Substitutions in a minibinder directed at leucine-responsive regulatory protein

The target is the leucine-responsive regulatory protein from Alphaproteobacteria.

Target sequence: MAAKLDELDLRLLGELQQNNQLSMAELAERVNSSPATCIRRVRRLREEKVIIADVSIIDPAALGRTMTVIVEVNIERERADLIELFKKSVLKCDQISHCYYVTGDADFVLFVHVADMEEYDEIISRLFHDNGNIKQFKTLVAIRRVKNSTRFPIRRFVDS

Starting binder sequence: SREEIEALKRLSIKIFLEAYDEYQAIAANPNRSAADEKRLDELHAKLKIQLALAHKYFMMLQQ

In silico complex, binder last:
Amino acid sequence: MAAKLDELDLRLLGELQQNNQLSMAELAERVNSSPATCIRRVRRLREEKVIIADVSIIDPAALGRTMTVIVEVNIERERADLIELFKKSVLKCDQISHCYYVTGDADFVLFVHVADMEEYDEIISRLFHDNGNIKQFKTLVAIRRVKNSTRFPIRRFVDS
Amino acid sequence: SREEIEALKRLSIKIFLEAYDEYQAIAANPNRSAADEKRLDELHAKLKIQLALAHKYFMMLQQ
């Protein structure tokens, strides 16, 4: 069920996606509203789970070597129990940040974050071992991060 | 042998990682020269080759 959002709500979401550390006075100035109004609206947006989290974004370079690996997985059989087993394997692996059940030639697309190829090899070997239903996979190592944003393009969906 | 294939996989991974680290170091420089850009192209080709070899050896080890 889609939340009922007005123009002010959308402007607030836009600003908060860029910087959620703005004071309510600063936020109000940016959206042409009052601090009191912004406080109430942002609180409601959080209560209604339109804003689902407030987190910090880190620079991975500060952690040493990081590699992002995109993995395309094909499964042998489309049985619900086997797919659920695969999903469980993915959910318990902290190195996997995203897993999409997709259309096209692949069945799943995973985003895996590791320090080196040995760590990746360990993860993919464990996935193969634990999931006999994996037919094949393709490994794509990201060598340049051209764009990596958590920002959702709000205006694209509301300019009617 | 299995041991030889594992050694070849390990070598491909090592070469890949060395090329990856060099790529990242050059790519991080915002003031890249034309020579730097050419080196990035060379490294990209090397990364593709070594990843393909490592994948081949991995699949051979899976039977």

All structures and effects on binding described here are computational predictions, not laboratory measurements.

1. The first design applies I49K to the starting binder, which serves as the initial baseline. Ile49, in the binder's second helix, has no consistent contact with the target. Predicted affinity is essentially unchanged, and the substitution is not kept. Lysine finds no partner either, which probably explains why a charge can replace a hydrophobic side chain here.

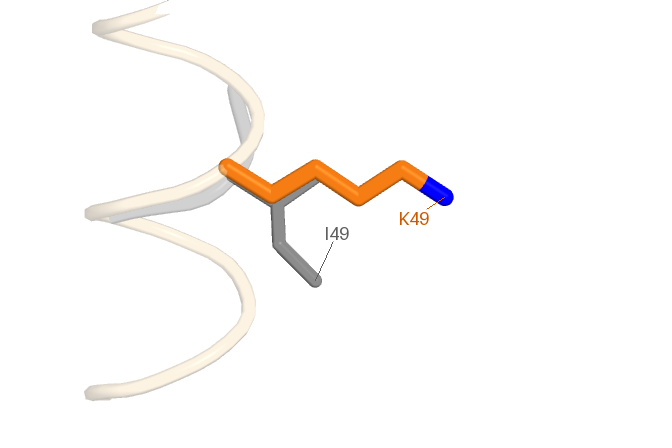
Binder substitution I49K, with the old side chain in gray and the new one in orange; target residues, blue in the close-ups, are too distant to appear here. Only one of the repeated predictions is pictured each time, with dashes for its possible hydrogen bonds; only those that persist from model to model count as bonds in the text.

2. L17M alters the binder's first helix, where Leu17 rests against the target loop residues Arg65 and Asp116. Predicted affinity rises sharply, and this design becomes the baseline. Methionine keeps both contacts and also reaches the target's Met67 and Met117, although binder Phe16 loses touch with Met67. The longer, unbranched side chain seems to fit this junction of loops, strand and helix better than leucine does.

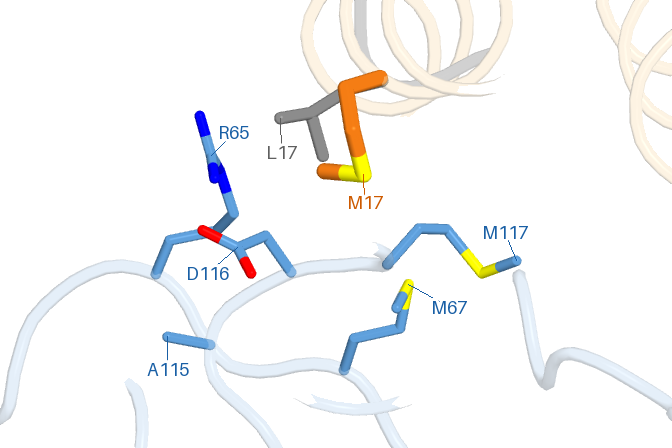
Binder substitution L17M among target residues Arg65, Met67, Ala115, Asp116 and Met117.

3. Near the end of the second helix, Q62M replaces a glutamine that only grazes the target's Phe128. The design is level with the baseline by the score and is set aside. Methionine does settle against the aromatic ring, but this contact at the binder's tip may be too exposed to add much.

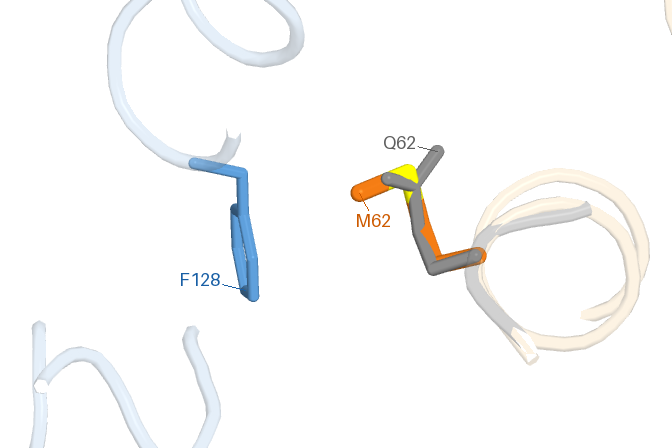
Binder substitution Q62M beside target Phe128.

4. Binder Leu51, in the second helix, lies against the target strand residues Thr139 and Val141, and L51N makes this position polar. Predicted affinity holds steady, and leucine is retained. Asparagine gives up the packing but forms a hydrogen bond to the backbone of target Thr139, so one interaction plausibly compensates for the other.

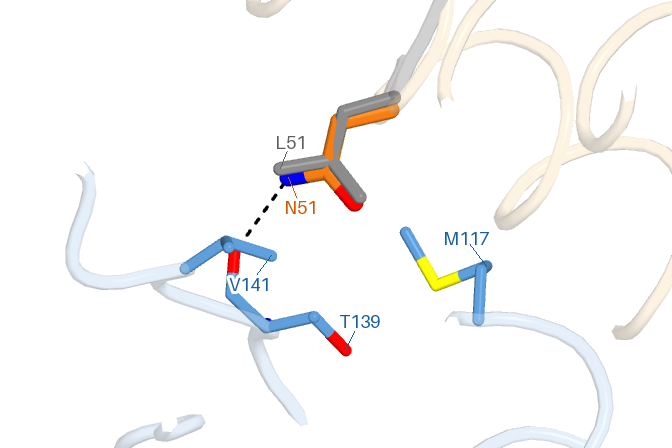
Binder substitution L51N with target Met117, Thr139 and Val141.

5. This design combines M17L with M59K. Binder Met17 contacts the target's Arg65, Met67, Asp116 and Met117, while binder Met59, in the second helix, touches target Phe128. Predicted affinity is far lower, and neither substitution is kept. The binder cannot be placed reliably on the target, so its new contacts are unknown. Undoing the gain of design 2 could account for much of the loss. A charged lysine beside a hydrophobic patch may add to it, but its share is uncertain.

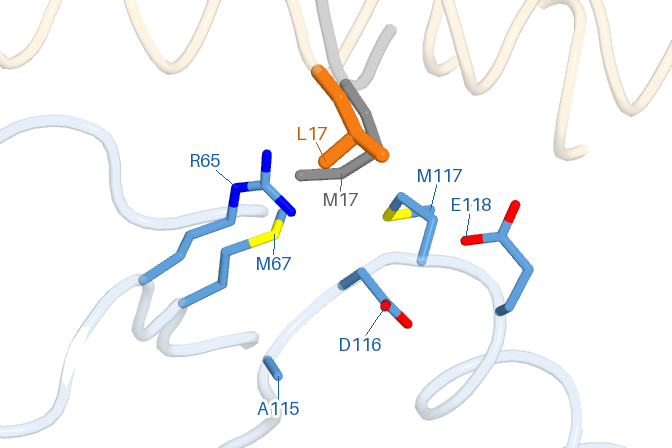
Binder substitution M17L with target Arg65, Met67 and Ala115 through Glu118.

6. H55Q replaces a second-helix histidine that leans on the target's Phe137. There is no appreciable change in predicted affinity, and the baseline keeps histidine. Glutamine preserves the contact and adds hydrogen bonds to the backbone of target Phe137 and Thr139, while binder Tyr20 loses its contact with target Arg65. An amide suits exposed strand backbone, but the new bonds may do little more than replace those made with water.

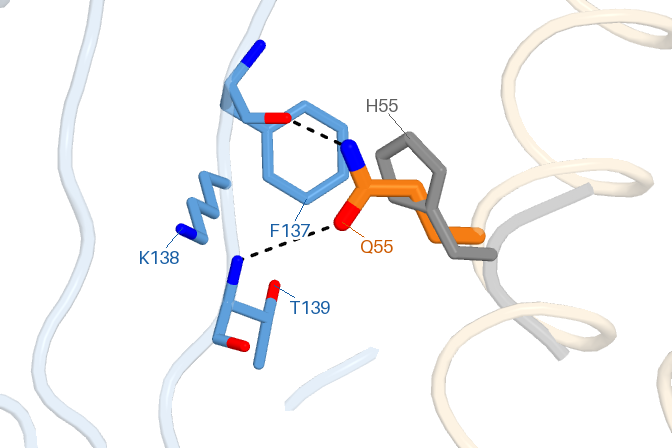
Binder substitution H55Q alongside target Phe137, Lys138 and Thr139.

7. In the first helix, I13L exchanges an isoleucine that touches target Met117 for its isomer. The two designs perform alike in silico, so isoleucine stays. Leucine maintains that contact and also meets target Asp121, which suggests that either branching pattern fits the available space.

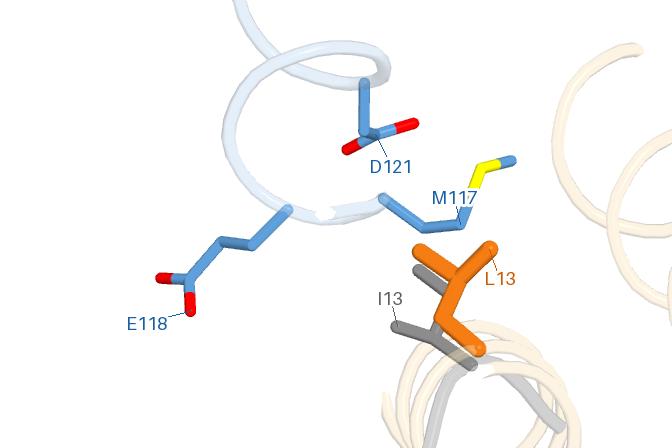
Binder substitution I13L facing target Met117, Glu118 and Asp121.

8. F58Q changes a second-helix residue whose ring sits among the target's Ile124, Ser125 and Phe128, on a helix, and Phe137, on a strand. Predicted affinity falls, and the baseline stands. Glutamine makes no lasting contact with the target. Elsewhere, binder Tyr20, Tyr23 and His55 lose their packing with target Arg65, Arg144 and Phe137, respectively, while binder Leu47 gains a contact with target Ile143. A flexible polar side chain is probably a poor match for this largely hydrophobic pocket.

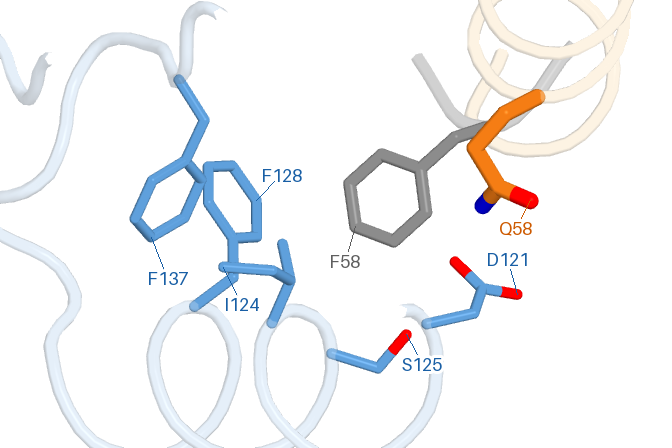
Binder substitution F58Q with target Asp121, Ile124, Ser125, Phe128 and Phe137.

9. F58V puts a small hydrophobic residue in place of the same ring, which bridges the target's helix and strand. The design underperforms the baseline in silico and is dropped. Valine only brushes target Asp121 and Phe137, and binder Tyr23 separates from target Arg144. Hydrophobic character alone appears insufficient when the side chain is too short to fill the pocket.

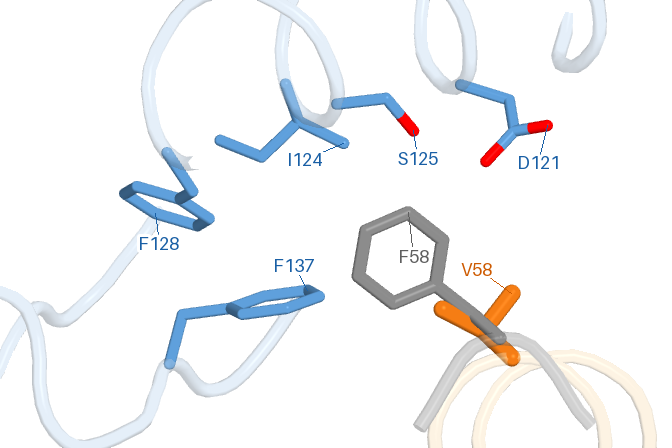
Binder substitution F58V shown against target Asp121, Ile124, Ser125, Phe128 and Phe137.

10. With F58D, a carboxylate replaces the ring held between target Ile124, Ser125, Phe128 and Phe137. The substitution is expected to reduce affinity and is not adopted. Aspartate lies near the target's Asp121, and binder Tyr20 and His55 lose their respective contacts with target Arg65 and Phe137. Repulsion between the two acids may compound the loss of hydrophobic packing.

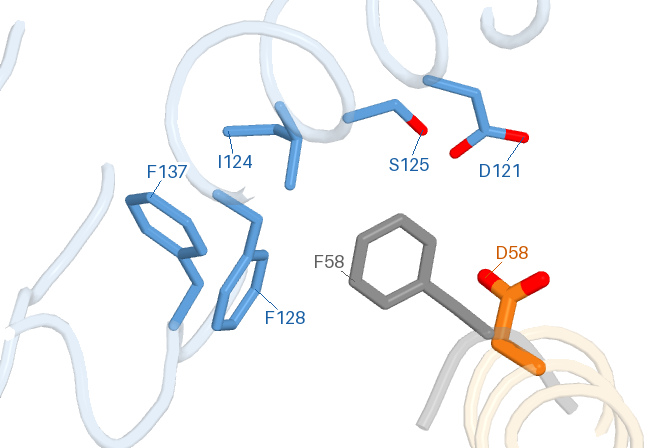
Binder substitution F58D and target residues Asp121, Ile124, Ser125, Phe128 and Phe137.

11. F58L substitutes a sizeable aliphatic side chain for the phenylalanine in that same target pocket. The result is inferior to the baseline by the score, so phenylalanine remains. Leucine still reaches target Ile124 and Phe137, but not Ser125 or Phe128. Because no contacts are lost elsewhere, the comparison points to the reach and flat surface of the ring as the useful features.

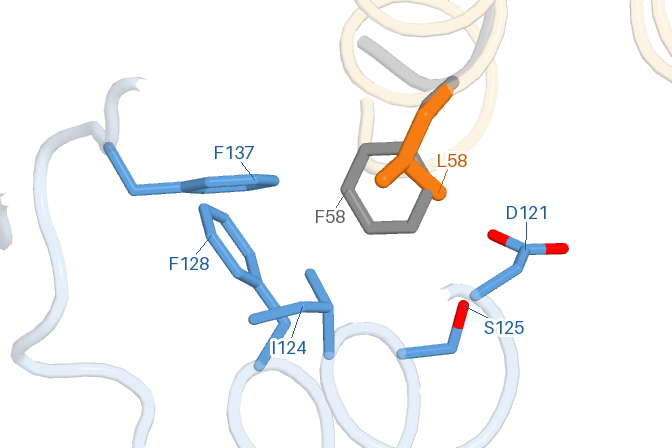
Binder substitution L58 in place of Phe58 (F58L), with target Asp121, Ile124, Ser125, Phe128 and Phe137.

12. This design pairs F58V with Q62F. Binder Phe58 occupies the pocket, and Gln62, one turn further along the binder, skims target Phe128. Predicted affinity is lower than for the baseline, and both substitutions are discarded. Valine contacts only target Phe137, the new phenylalanine lies against target Ser125, and binder Tyr20 parts from target Arg65. As F58V alone also underperforms, a ring moved one turn along apparently cannot stand in for the original.

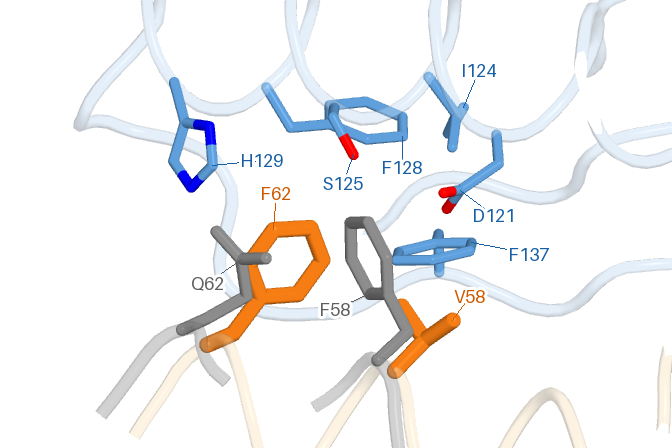
Binder substitutions F58V and Q62F with target Asp121, Ile124, Ser125, Phe128, His129 and Phe137.

13. F16L and F58W change one ring in each helix. Binder Phe16 touches target Met117 and Val141, and binder Phe58 fills the pocket beside target Phe128. Together they are expected to reduce affinity, and the baseline is retained. Leucine makes only glancing contact with target Met67 and Met117. Tryptophan lies against target Met117, Tyr120, Phe137 and Thr139 and hydrogen-bonds to Asp121, but leaves Ile124, Ser125 and Phe128, while binder His55 loses target Phe137. Either the smaller residue at position 16 or the displaced ring at position 58 could be responsible.

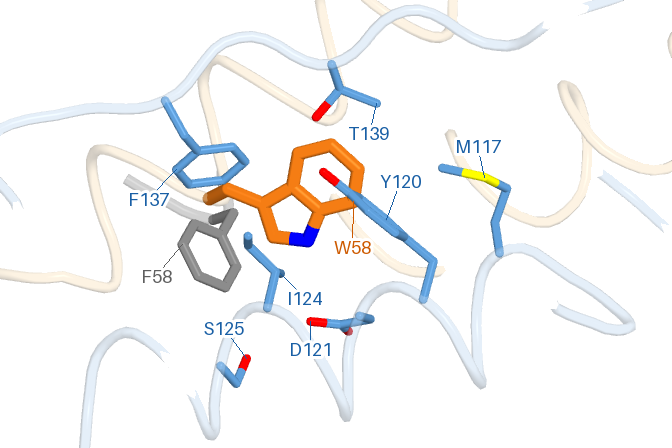
Binder substitution F58W among target Met117, Tyr120, Asp121, Ile124, Ser125, Phe137 and Thr139.

14. R32E reverses the charge of a binder loop residue lying near the target's Arg144, and F58Y adds a hydroxyl to the ring in the pocket. The pair underperforms in silico and is not carried forward. Glutamate removes a like-charge pairing but finds no stable partner, and binder Tyr23 loses contact with target Arg144. Tyrosine keeps target Ile124, Ser125 and Phe137 and hydrogen-bonds to Ser125, yet misses Phe128. That lost contact echoes the other replacements of binder Phe58, although the two substitutions cannot be separated here.

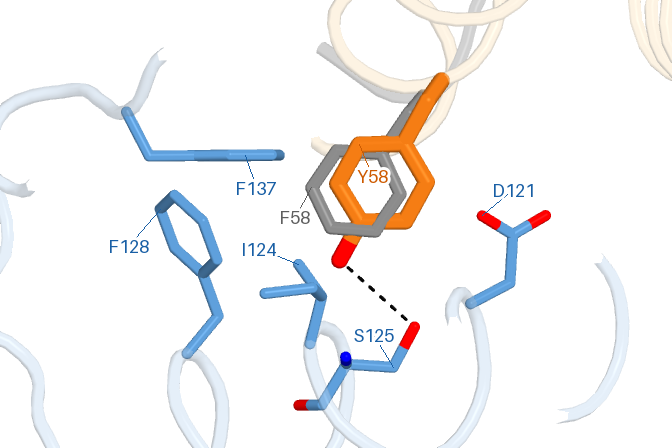
Binder substitution F58Y beside target Asp121, Ile124, Ser125, Phe128 and Phe137.

15. M17D is combined with H55Q. In the baseline, binder Met17 touches target Arg65, Met67, Asp116 and Met117, and binder His55 touches target Phe137. Predicted affinity rises, and both substitutions enter the new baseline. Aspartate sits against target Asp116 and Met117 and hydrogen-bonds to the backbone of Met117 and Glu118, while glutamine repeats the interactions seen in design 6. Binder Ile13 and Phe16 gain contacts with target Glu118 and Met67, respectively, and binder Tyr20 loses target Arg65. Since H55Q alone makes little difference, the gain probably depends on M17D, perhaps in concert with the glutamine. The target's Met117 and Glu118 begin a helix, where backbone NH groups lack their usual partners. A carboxylate can cap such groups, which may outweigh the nearby negative charge of target Asp116.

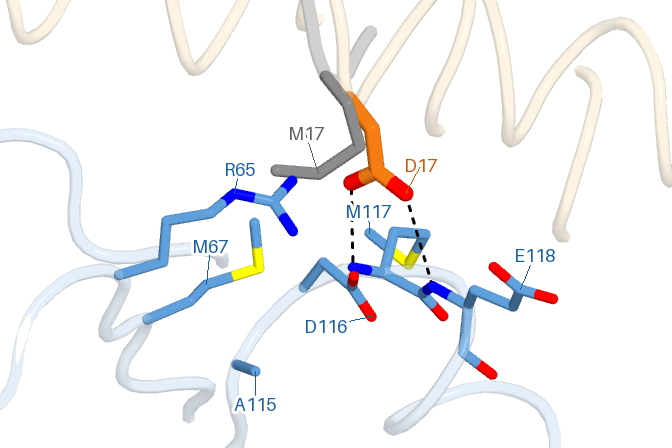
Binder substitution M17D with target Arg65, Met67 and Ala115 through Glu118.

16. D17L and M59Q replace, respectively, the aspartate bonded to the start of that target helix and a methionine now resting on target Phe128 and Phe137. The design is far inferior by the score, and the baseline is unchanged. Leucine contacts target Arg65, Met67 and Asp116 but cannot form the backbone hydrogen bonds, and glutamine scarcely reaches target Phe137. Binder Ile13 also loses target Glu118 and Asp121, and binder Tyr20 loses target Ile143. Removal of the cap and of hydrophobic cover over the two rings may both contribute.

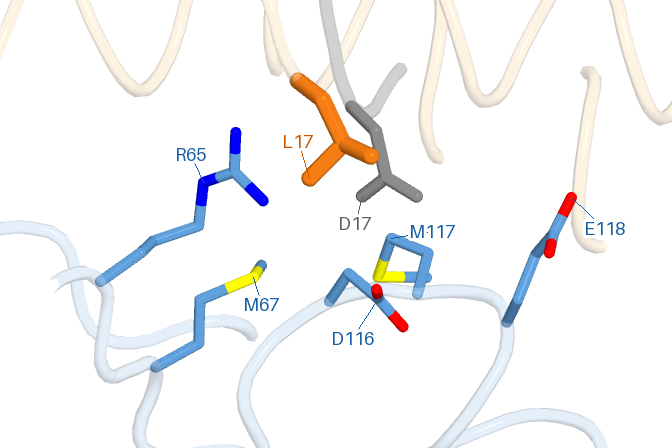
Binder substitution D17L near target Arg65, Met67, Asp116, Met117 and Glu118.

17. D21N neutralizes a first-helix aspartate that forms a salt bridge with target Arg65. Predicted affinity stays about the same, and aspartate is kept. Asparagine has no persistent contact with the target, so the bridge seems to contribute little, as is common for ion pairs exposed to solvent.

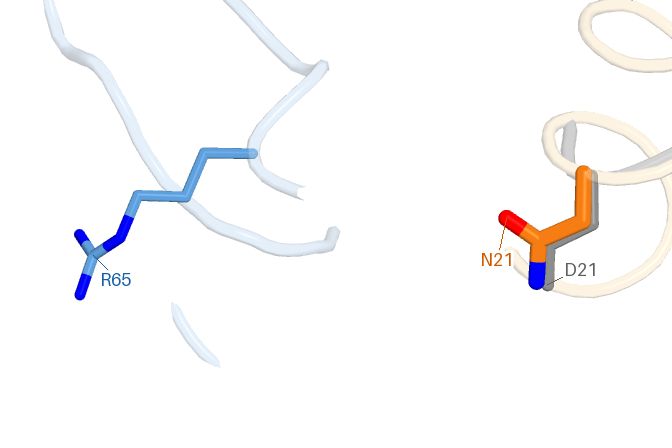
Binder substitution D21N opposite target Arg65.

18. A54W introduces a large aromatic side chain in the second helix, where alanine makes no regular contact with the target. The design outperforms the baseline in silico and replaces it. Tryptophan nestles against target Met117, Tyr120, Ile124 and Phe137 and hydrogen-bonds to Asp121. The indole probably fills a hydrophobic space that alanine leaves empty while also satisfying its own NH group. The tryptophan of design 13 reaches much the same surface, but here binder Phe58 remains in its own pocket.

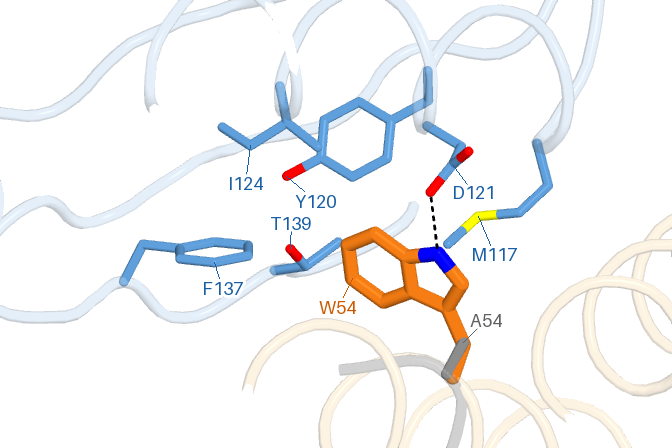
Binder substitution A54W among target Met117, Tyr120, Asp121, Ile124, Phe137 and Thr139.

19. Q55E and F58D place two acids in the second helix. Binder Gln55 touches target Phe137 and bonds to its backbone, and binder Phe58 contacts target Ile124, Ser125, Phe128 and Phe137. Predicted affinity falls, and neither substitution is retained. Glutamate bonds instead to the backbone of target Thr139. Aspartate touches and hydrogen-bonds to target His129 but lies close to the like-charged Asp121. Binder Gln62 also gains target His129, whereas binder Met59 loses target Phe137. The emptied pocket is a likely cause, given design 10, although the effect of Q55E is not isolated.

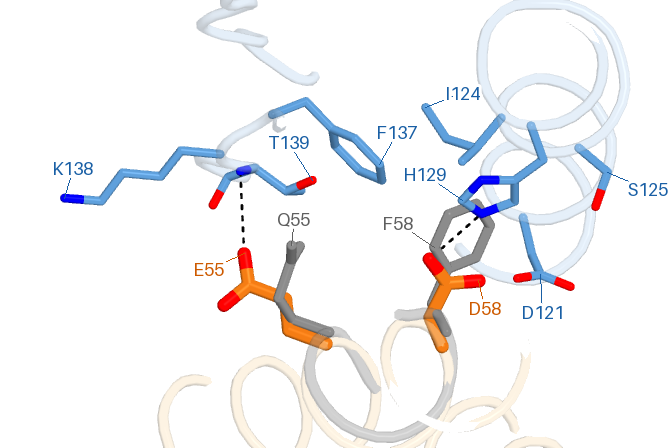
Binder substitutions Q55E and F58D with target Asp121, Ile124, Ser125, His129 and Phe137 through Thr139.

The best design overall is design 18. It differs from the starting binder by L17D, A54W and H55Q, its predicted affinity is far higher, and its interface is modelled with confidence.

Final binder sequence: SREEIEALKRLSIKIFDEAYDEYQAIAANPNRSAADEKRLDELHAKLKIQLALWQKYFMMLQQ

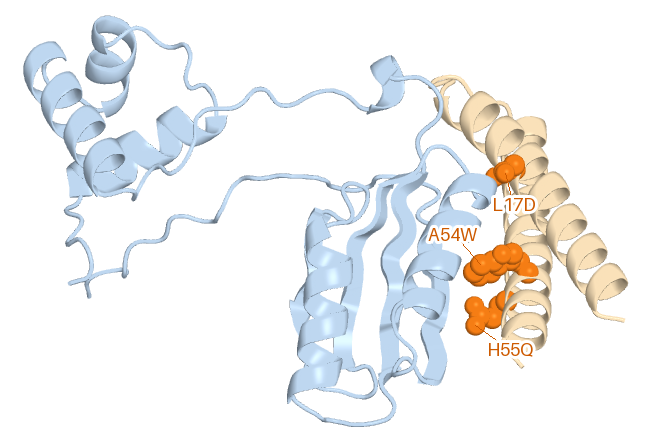
The whole final complex, with the target in pale blue, the binder in pale orange and the side chains that differ from the start as orange spheres.

Against this target, the predictions favor a binder whose second helix fills the hydrophobic surface between the target's Met117 to Phe128 helix and the strand bearing Phe137. Phenylalanine is preferred at binder position 58, where it alone among the residues tried reaches target Phe128. Tryptophan at binder position 54 fills the adjoining space and bonds to target Asp121. In the first helix, position 17 is best served by a side chain that engages target Met117: methionine through packing or, better still in the presence of binder Gln55, aspartate through backbone hydrogen bonds. Binder Phe16 and Met59 are prudent to keep, although the evidence for each comes only from paired substitutions. Binder Tyr20, Tyr23, Gln24 and His44 meet the target loop at Ile143, and binder Lys9 and Glu37 form salt bridges with target Asp121 and Arg144, but their importance is untested.

The predictions tolerate the single substitutions tried at binder positions 13, 21, 49, 51, 55 and 62, where gaining or losing a contact does not by itself shift the outcome. They disfavor leucine at position 17, smaller, polar or acidic residues at position 58, and designs that gain new contacts at the cost of vacating the pocket beside target Phe128.